Editing a minibinder against an AAA domain-containing protein

The target is an AAA domain-containing protein from Eubacteriales, or possibly one domain of it.

Target sequence: MGYCISVCIEKGGVGKTVTVCNLAALMAQDGKRVLVVDMDAQGNCTYTLTGARVTDNTFDRAGVYDMFRAYGISGTQNYISRTQFDNIDIIPANGNTPMAAKQLQILEQSESTSINMFLAMCLAQVAGEYDYILIDTPPSRDVMVTNALMASDFVLIPCVCDDYSRDSVYRTVAMCQQLEHDEGEKIDVLGIILTMVEKTALTEVIRNELRESQLGSKLFAAEIRKGQAVKDSTRLGAPVVLCARSSNPAKDYAKVYAELKTRIEQEAE

Starting binder, 75 residues: MDPRLLRFIQLMMPHPKVNDENREEKLKILEELIDSSDDEEDIKILKEIYENIKKDEPDIKEAFRLLKKYPKRQR

Computed backbone of the complex, before any changes:
């Protein structure tokens, strides 16, 4: 059985998409079958893995919105596309992704049941085909994020070393706890990953605050250093582990993936 | 995946309207899965889902929660 993992924080620009795409590439290099689900209207994960911008008028891939609109009429397999990379498939974002949350809210108003399980039910149809499902979440607190969390075995929280991002980590953990309370299902925060790390006094302050807090056991030992290779990889539309494999961030993502596997194994015991 | 299990999952998806013919198809699929299973824990799970779907007001959240246990027990 495979694992479903959401990468989630209530803040943009902290490395959610970069983390999803680089973990997917590392998992694929490790011989694993990977499905990526792009829940973000910006479609950055879709662009990185397919080379196609979701805002182009010629972009025509069916994706998350179309899957939600199908109301179980068409199987989830019909919304899965290949990526440019072996062993990585995607349920992409597209130009209609902004309407996906509204579609779920409309469906909830016409049904007597919670719609928070909708993505989980979609993914259950294909879960046996993949070793990992990675979900790139929007930086918001809406039904798209709650669907991602409810579908996930584990949650990863990327964080840059500043006060706003640290505060967003606490809000994201609180959201997971509230959803766990409201739905009666465990929402397992596997860990917090520091990204864009620089050798500064503020970095050391934020790292130590998290390490000494109640979240200290959730803090990954592996960190992602800031590096131009990440910005270059974004422009190229490729994971940094593939286009700049000797760079510091690429080596750091390899360490994050190794630690991820260890933490998953410990939770299964 | 068993095509009958796939069809059952698809029928569990929320719809603007739930129709009663959909309920009968769900129950028939569950009966077929129960009859073809030889794992006592899987049969127990499928029977719990069956009794849930039979209710005048099925608890769809609980039915899906139970269904998630069933695929994991096939291994």
């Amino acid at each position: 059985m495979g694992y479903c993992i959401s990468v989630c924080i209530e803040k943009g620009g902290v490395g959610k998409t970069v983390t999803v795409c680089n973990l997917a590439a590392l998992m694929a290099q490790d011989g694993k079958r990977v499905l990526v689900v792009d829940m973000d209207a910006q479609g950055n994960c879709t662009y990185t893995l397919t080379g196609a911008r979701v805002t182009d008028n010629t972009f025509d891939r069916a994706g998350v919105y179309d899957m939600f609109r199908a109301y179980g009429i068409s199987g989830t397999q019909n919304y899965i596309s290949r990526t440019q990379f072996d062993n990585i498939d995607i349920i992409p974002a597209n130009g209609n992704t902004p309407m996906a949350a509204k579609q779920l809210q409309i469906l909830e108003q016409s049904e007597s049941t919670s719609i928070n399980m909708f993505l989980a039910m979609c993914l259950a149809q294909v879960a046996g085909e993949y070793d990992y499902i990675l979900i790139d979440t929007p930086p918001s607190r809406d039904v798209m994020v709650t669907n991602a969390l409810m579908a996930s075995d584990f949650v990863l929280i990327p964080c840059v070393c500043d006060d706003y991002s640290r505060d967003s980590v606490y809000r994201t953990v609180a959201m997971c706890q509230q959803l766990e309370h409201d739905e009666g299902e465990k929402i397992d925060v596997l860990g917090i990953i520091l990204t864009m790390v620089e050798k500064t006094a503020l970095t050391e302050v934020i790292r130590n605050e998290l390490r000494e807090s109640q979240l200290g056991s959730k803090l990954f030992a592996a960190e992602i250093r800031k590096g131009q290779a990440v910005k270059d990889s974004t422009r190229l539309g490729a994971p940094v582990v593939l286009c700049a494999r000797s760079s510091n961030p690429a080596k750091d993502y390899a360490k994050v993936y190794a630690e991820l596997k260890t933490r998953i194994e410990q939770e299964a015991e | 995946m068993d095509p009958r299990l796939l069809r059952f999952i698809q029928l569990m998806m929320p719809h603007p309207k739930v129709n009663d013919e959909n309920r009968e198809e769900k129950l028939k699929i569950l009966e077929e899965l129960i009859d073809s299973s030889d794992d006592e824990e899987d049969i127990k799970i499928l029977k719990e889902i069956y009794e849930n779907i039979k209710k005048d007001e099925p608890d769809i959240k609980e039915a899906f929660r139970l269904l998630k246990k069933y695929p994991k027990r096939q291994r």

The site centres on a target helix bearing Met117, Ala120, Met121, Ala124 and Gln125. Around it lie the loop at Tyr71 and Gly72, the stretch from Glu111 to Ser114, and the acidic Asp153, Asp182, Glu183 and Glu185. The binder faces it mainly with its first and fourth helices.

Every structure and outcome here is inferred by computation, not measured. Each trial edits the parent sequence, the best design so far, and is compared with it.

1. Ile9Leu in the binder: predicted to bind better than the parent sequence. In the first helix, Ile9 touches only the target's Gln125, while leucine reaches Ala124 as well. Moving the side-chain branch further from the backbone probably fits this surface better, and leucine also favors helices. The edit is carried forward.

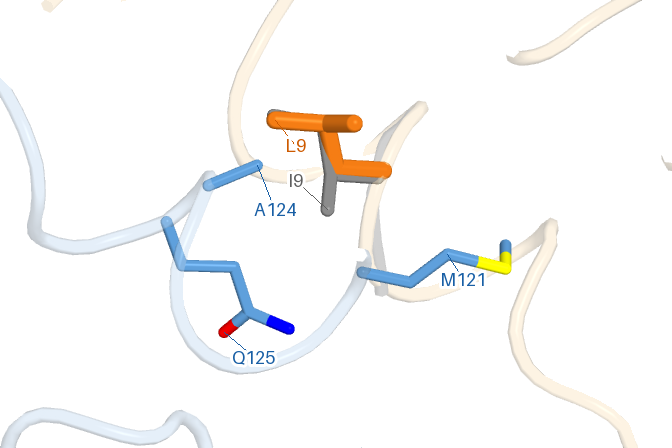
Ile9Leu beside the target's Met121, Ala124 and Gln125, with the old side chain gray, the new one orange and target residues blue. Each close-up shows one of several predicted models, with close polar atoms joined by dashes; only those that persist from model to model count as bonds in the text.

2. With Pro14Ala and Pro71Leu, predicted binding improves greatly. In the first helix, Ala14 gives up proline's contacts with the target's Ile115 and Phe118 and only grazes Tyr71. In the fourth, Leu71 settles against the target's Met121 and Ala124, where proline had no steady contact. The pose shifts, bringing the binder's Leu9 onto Met121 and its Lys61 into a hydrogen bond with the target's Asp182 backbone. Added hydrophobic burial and the removal of two helix-straining prolines could both contribute. Both edits are kept.

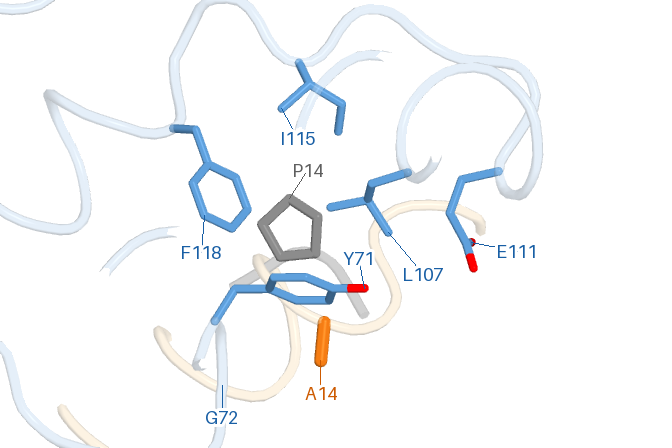
Pro14Ala with the target's Tyr71, Gly72, Ile115 and Phe118.

3. Flag on Leu9Met, Met13Lys, Lys61Tyr and Arg65Gln: a large predicted affinity loss. The binder no longer finds a reliable placement. In the parent sequence, Leu9 and Met13 cover the target's Met121, while Lys61 and Arg65 meet its Glu183 and Glu185. Putting a charge into the hydrophobic patch while removing two from the acidic edge plausibly harms both regions. The parent sequence stays.

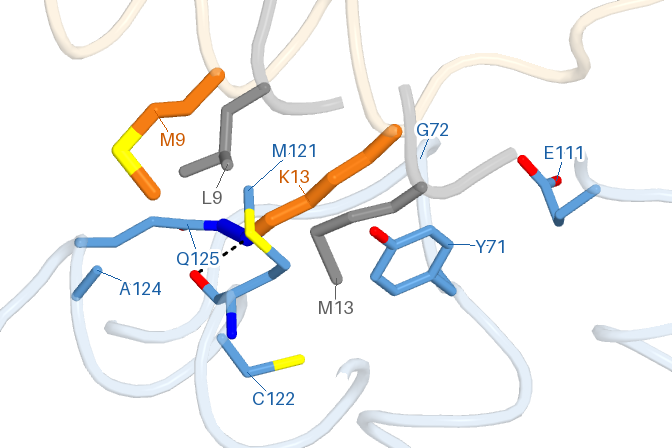
Met13Lys and Leu9Met near the target's Tyr71, Met121, Ala124 and Gln125.

4. One would expect the Lys61Tyr variant to bind more weakly than the parent sequence. From the fourth helix, lysine makes a salt bridge to the target's Glu183 and a hydrogen bond to the Asp182 backbone. Tyrosine trades both for contact with Ser114, and the binder's Phe64 loses the target's Met117. This acidic corner appears to prefer a positive charge to a ring. The edit is dropped.

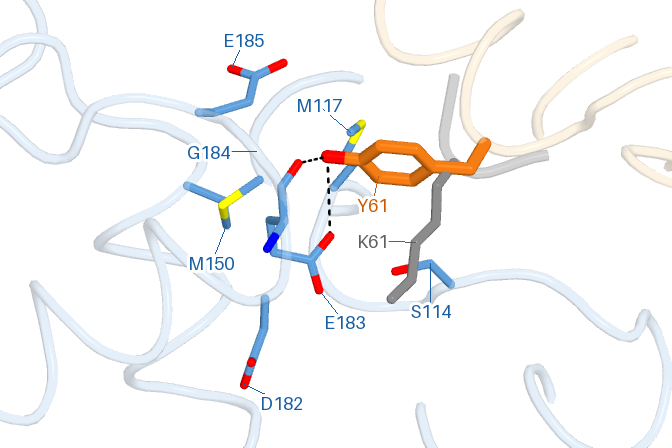
Lys61Tyr with the target's Ser114, Asp182 and Glu183.

5. The variant carrying Arg65Lys and Leu71Met is modelled as a weaker binder than the parent sequence. Arg65 rests against the target's Glu185, whereas lysine turns to Gly184 and hydrogen-bonds to its backbone. Met71 keeps the target's Ala124 but loses Met121, and the binder's Arg75 loses its salt bridge to Asp153. Even these conservative swaps seem to loosen the fourth helix's fit. Neither is kept.

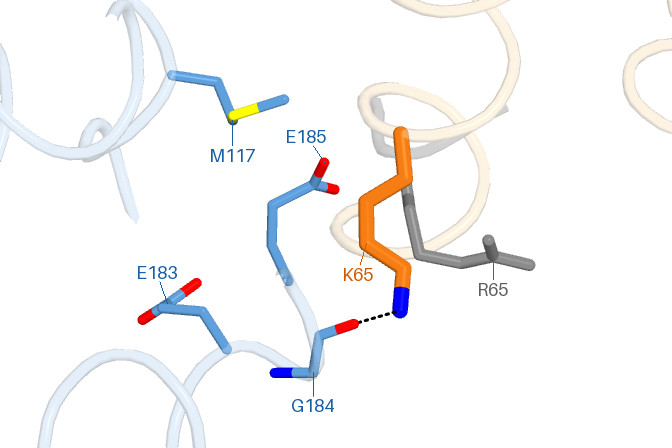
Arg65Lys beside the target's Glu183, Gly184 and Glu185.

6. Taken together, Lys17Arg, Val18Gly, Ile49Leu and Gln74Lys are predicted to give tighter binding than the parent sequence. In the loop after the first helix, Lys17 hydrogen-bonds through its backbone to the target's Glu111, while Arg17 merely brushes Ser112. Binder positions 18, 49 and 74 have no steady target contact before or after. The contacts do not explain the gain, which might come from loop flexibility or the binder's own fold. All four edits are carried forward.

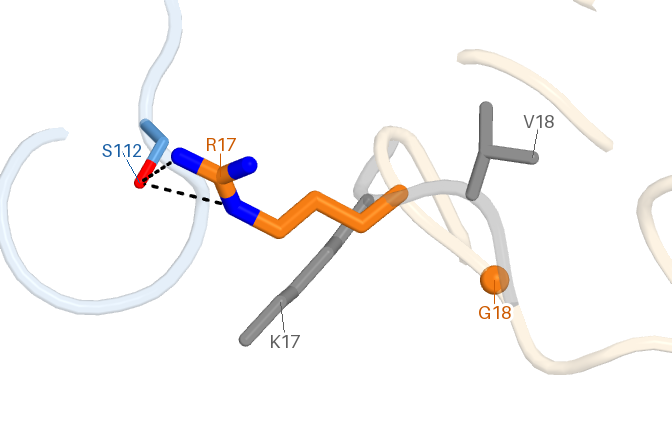
Lys17Arg and Val18Gly near the target's Ser112, with the old binder laid onto the new pose.

7. Leu6Phe in the binder: likely a poorer binder than the parent sequence, by prediction. Leu6, early in the first helix, only skims the target's Gln125. Phenylalanine lies against both Gln125 and the target's Gly75, while the binder's Lys61 loses Ser114. The added contact does not pay off, perhaps because the bulky ring nudges the binder out of position. The edit is dropped.

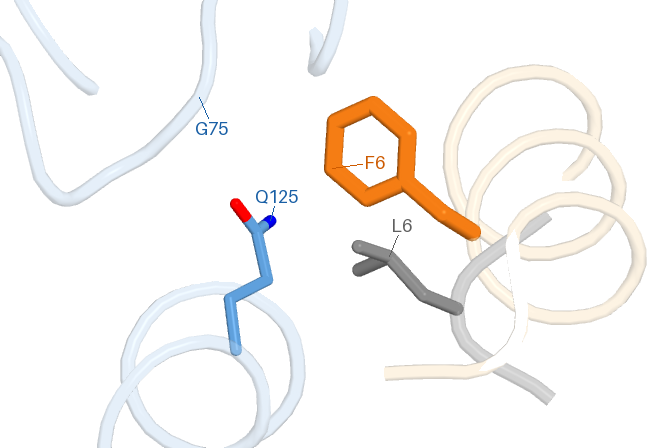
Leu6Phe with the target's Gly75 and Gln125.

8. With Met13Trp and Lys68Ala, computed binding weakens sharply. No dependable pose remains. Met13 had nestled among the target's Tyr71, Met121, Cys122 and Gln125, where tryptophan may be too large. Lys68, in the fourth helix, had stretched across the target's Met117, Ala120 and Met121, with a hydrogen bond to the Met150 backbone and a salt bridge to Glu185. Alanine is too short for that role. Either edit could be responsible, and both are dropped.

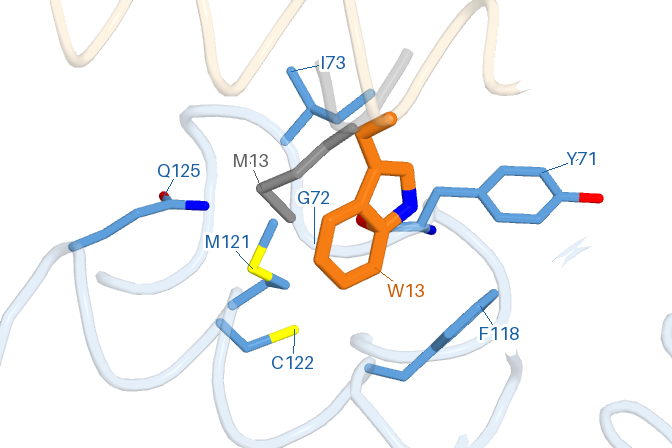
Met13Trp among the target's Tyr71, Met121, Cys122 and Gln125.

9. Flag on Leu6Phe and Glu57Gln: a predicted affinity loss. Phe6 again turns a faint touch on the target's Gln125 into contact with Gly75 and Gln125, and the binder's Lys61 again loses Ser114. Binder loop position 57 has no steady contact as either residue. The match with trial 7 points to the phenylalanine as the cause. The parent sequence stays.

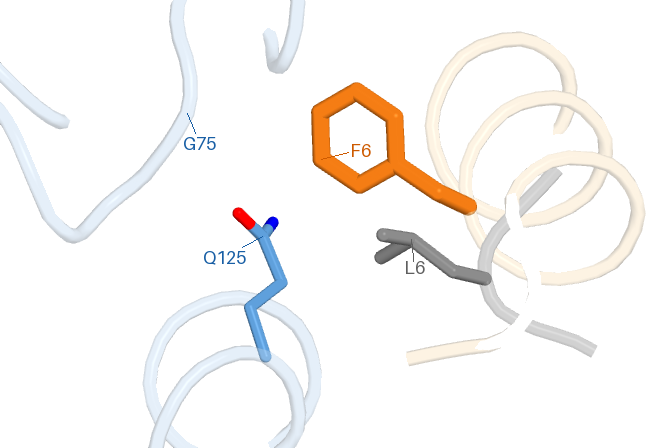
Leu6Phe next to the target's Gly75 and Gln125.

10. One would expect the variant with Pro16Glu and Leu67Ile to bind far more weakly than the parent sequence. Pro16 leans against the target's Glu111, and glutamate loses that contact, possibly through charge repulsion or a less rigid loop. Ile67 still reaches the target's Met121, but the binder's Leu9, Arg65 and Lys68 lose Gln125, Glu185 and Met121 respectively. The disturbance spans both interface helices, and neither edit is kept.

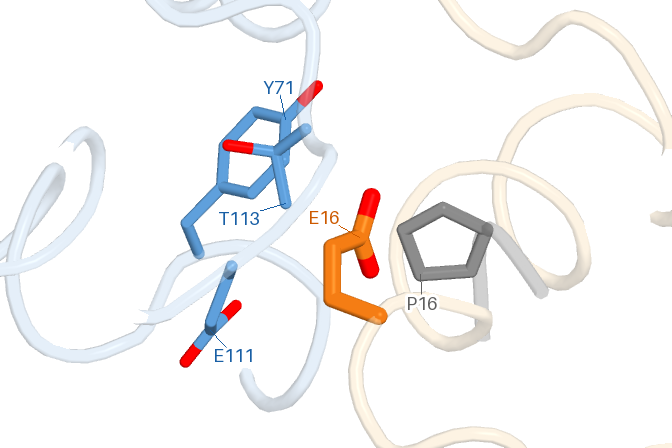
Pro16Glu near the target's Tyr71, Glu111 and Thr113, with the old binder laid onto the new pose.

11. The Glu62Lys variant is predicted to bind much like the parent sequence. Neither residue at this fourth-helix position steadily touches the target, which probably explains why reversing the charge matters so little. The binder's Arg65 gains a hydrogen bond to the target's Glu183 backbone, while its Lys61 loses Ser114 and its Lys68 loses Met121. Those two losses therefore need not signal trouble. The edit is not adopted.

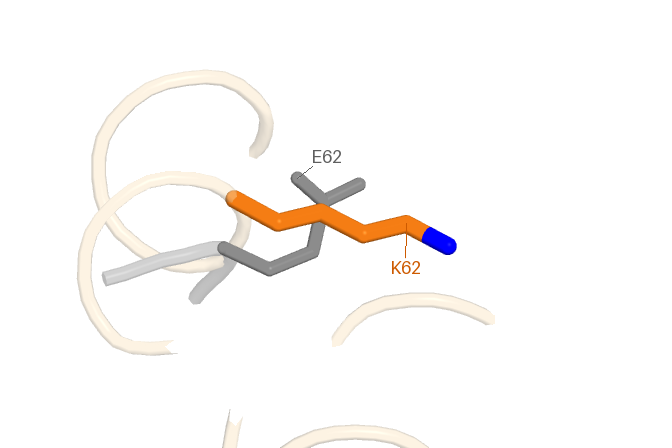
Glu62Lys, with no target residue close enough to be drawn.

12. Taken alone, Lys68Met is expected to leave the binder gripping less tightly than the parent sequence. Methionine preserves lysine's contacts with the target's Met117, Ala120 and Met121, but forfeits the Met150 hydrogen bond and Glu185 salt bridge. The binder's Lys72 also loses its bridge to the target's Asp153. Position 68 seems to need lysine's charged tip as well as its hydrocarbon stem. The edit is dropped.

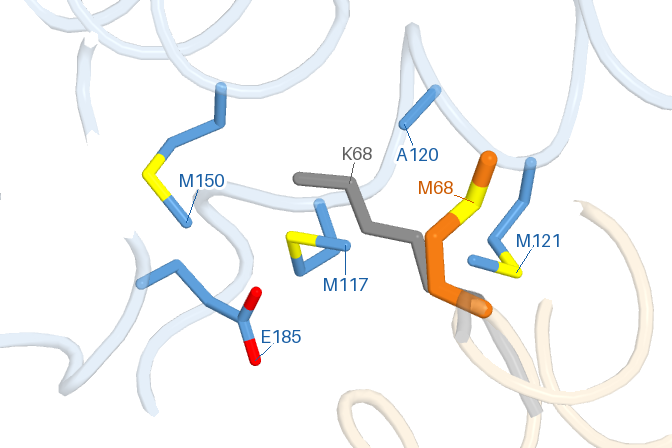
Lys68Met with the target's Met117, Ala120, Met121, Met150 and Glu185.

13. Arg17Leu in the binder: predicted to bind less well than the parent sequence. Arginine hardly reaches the target's Ser112, whereas leucine sits against Glu111, and the binder's Lys61 loses Ser114. A hydrophobic side chain may be a poor partner for this polar, acidic edge, though the contacts alone do not settle it. Arg17 stays.

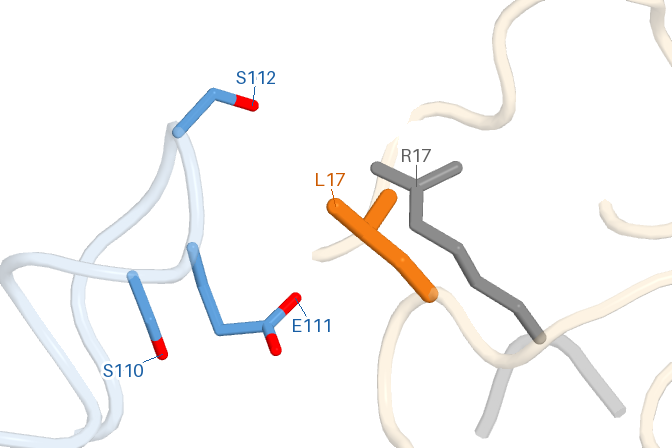
Arg17Leu beside the target's Ser110, Glu111 and Ser112.

14. With Leu67Trp, modelled binding weakens greatly. Leu67, in the fourth helix, presses against the target's Met121, which tryptophan only grazes despite its size. The large, rigid ring probably cannot fit where leucine does, and may disturb the binder's own helix packing. The edit is dropped.

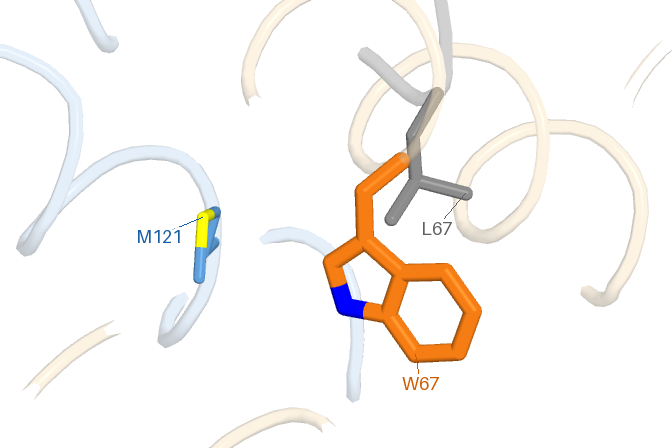
Leu67Trp with the target's Met121.

15. Flag on Leu9Gln, Ile60Val, Lys68Arg and Arg75Pro: a large computed affinity loss. Gln9 hydrogen-bonds to the target's Gln125 and Met121 backbone but gives up Ala124. Val60 retains only a trace of isoleucine's contact with the target's Ser112 and Thr113. Arg68 adds a hydrogen bond to the target's Ala151 backbone but loses the Glu185 salt bridge. Pro75 abandons the target's Ala127 and Asp153, and the binder's Lys72 loses Asp153 too. The new hydrogen bonds apparently cannot replace the lost packing and charge pairs. None of the edits is kept.

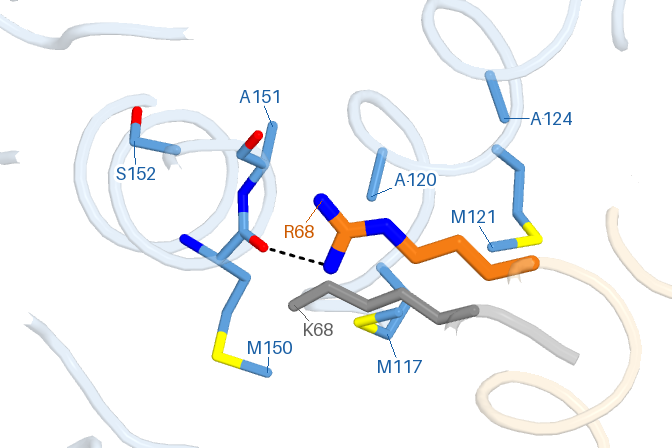
Lys68Arg with the target's Met117, Met121, Met150 and Ala151.

16. One would expect the variant with Pro16Leu, Arg17Lys, Phe64His and Lys72Leu to bind much more weakly than the parent sequence. Leu16 moves from the target's Glu111 to Thr113 and Phe118, and Lys17 from Ser112 to Tyr71. His64 keeps the target's Met121 and exchanges Thr113 for Met117, placing a more polar ring on hydrophobic surface. Leu72 cannot form lysine's salt bridge to the target's Asp153, and the binder's Arg65 takes over the Glu185 bridge from Lys68. Any of these changes could contribute, and the parent sequence stays.

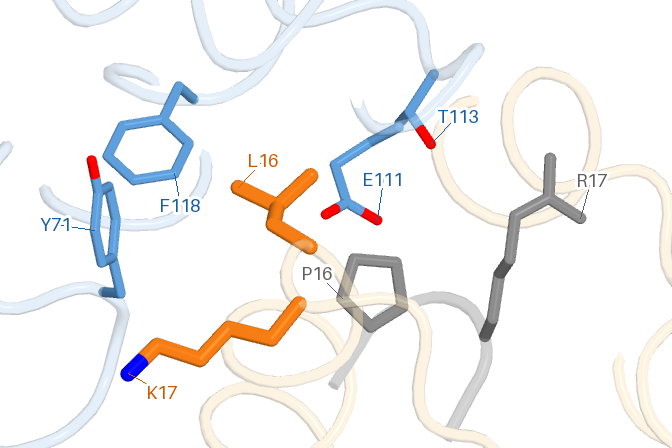
Pro16Leu and Arg17Lys near the target's Tyr71, Glu111, Thr113 and Phe118, with the old binder laid onto the new pose.

17. The variant carrying Arg65Phe, Leu67Met, Leu71Gln and Arg75Lys is predicted to be a far weaker binder than the parent sequence. Phe65 only brushes the target's Met117 and arginine's former partner, Glu185. Met67 and Gln71 lose the leucines' hold on the target's Met121, Gln71 also loses Ala124, and Lys75 leaves Ala127 and Asp153. The binder's Lys68 and Lys72 lose their salt bridges too. Much of the fourth helix seems to disengage, though no single edit can be blamed. All are dropped.

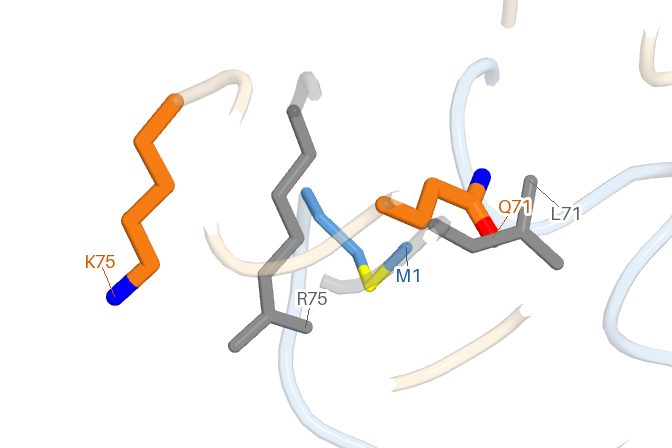
Arg75Lys and Leu71Gln with the target's Met1, the old binder laid onto the new pose.

The best design comes from trial 6 and carries Ile9Leu, Pro14Ala, Lys17Arg, Val18Gly, Ile49Leu, Pro71Leu and Gln74Lys. Its interface is confidently modelled, and it is predicted to bind far better than the starting binder.

Final sequence: MDPRLLRFLQLMMAHPRGNDENREEKLKILEELIDSSDDEEDIKILKELYENIKKDEPDIKEAFRLLKKYLKRKR

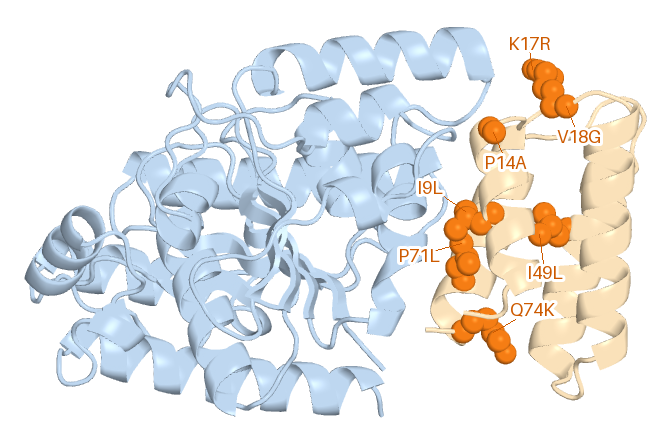
The final complex, with the target pale blue, the binder pale orange and side chains that differ from the start as orange spheres.

The predictions favor a hydrophobic cluster around the target's Met121 and Ala124, supplied by the binder's Leu9, Met13, Phe64, Leu67 and Leu71, with Ile60 beside the target's Thr113. Single edits support leucine over isoleucine at 9 and over tryptophan at 67, while evidence for the others comes from contacts and combined edits.

Around that cluster, they favor positive side chains facing the target's acids: the binder's Lys61 toward Glu183, Arg65 and Lys68 toward Glu185, and Lys72 and Arg75 toward Asp153. The case is clearest at 61 and 68, where uncharged replacements alone lower predicted binding. The binder's loop does best with Pro16 and Arg17, while position 62 tolerates either charge.

The predictions argue against bulky rings at binder positions 6, 61 and 67 and against leucine at 17. More tentatively, they disfavor prolines at 14 and 71 and polar residues within the hydrophobic cluster. Extra contacts alone are a poor guide, since size and charge must suit each part of the site.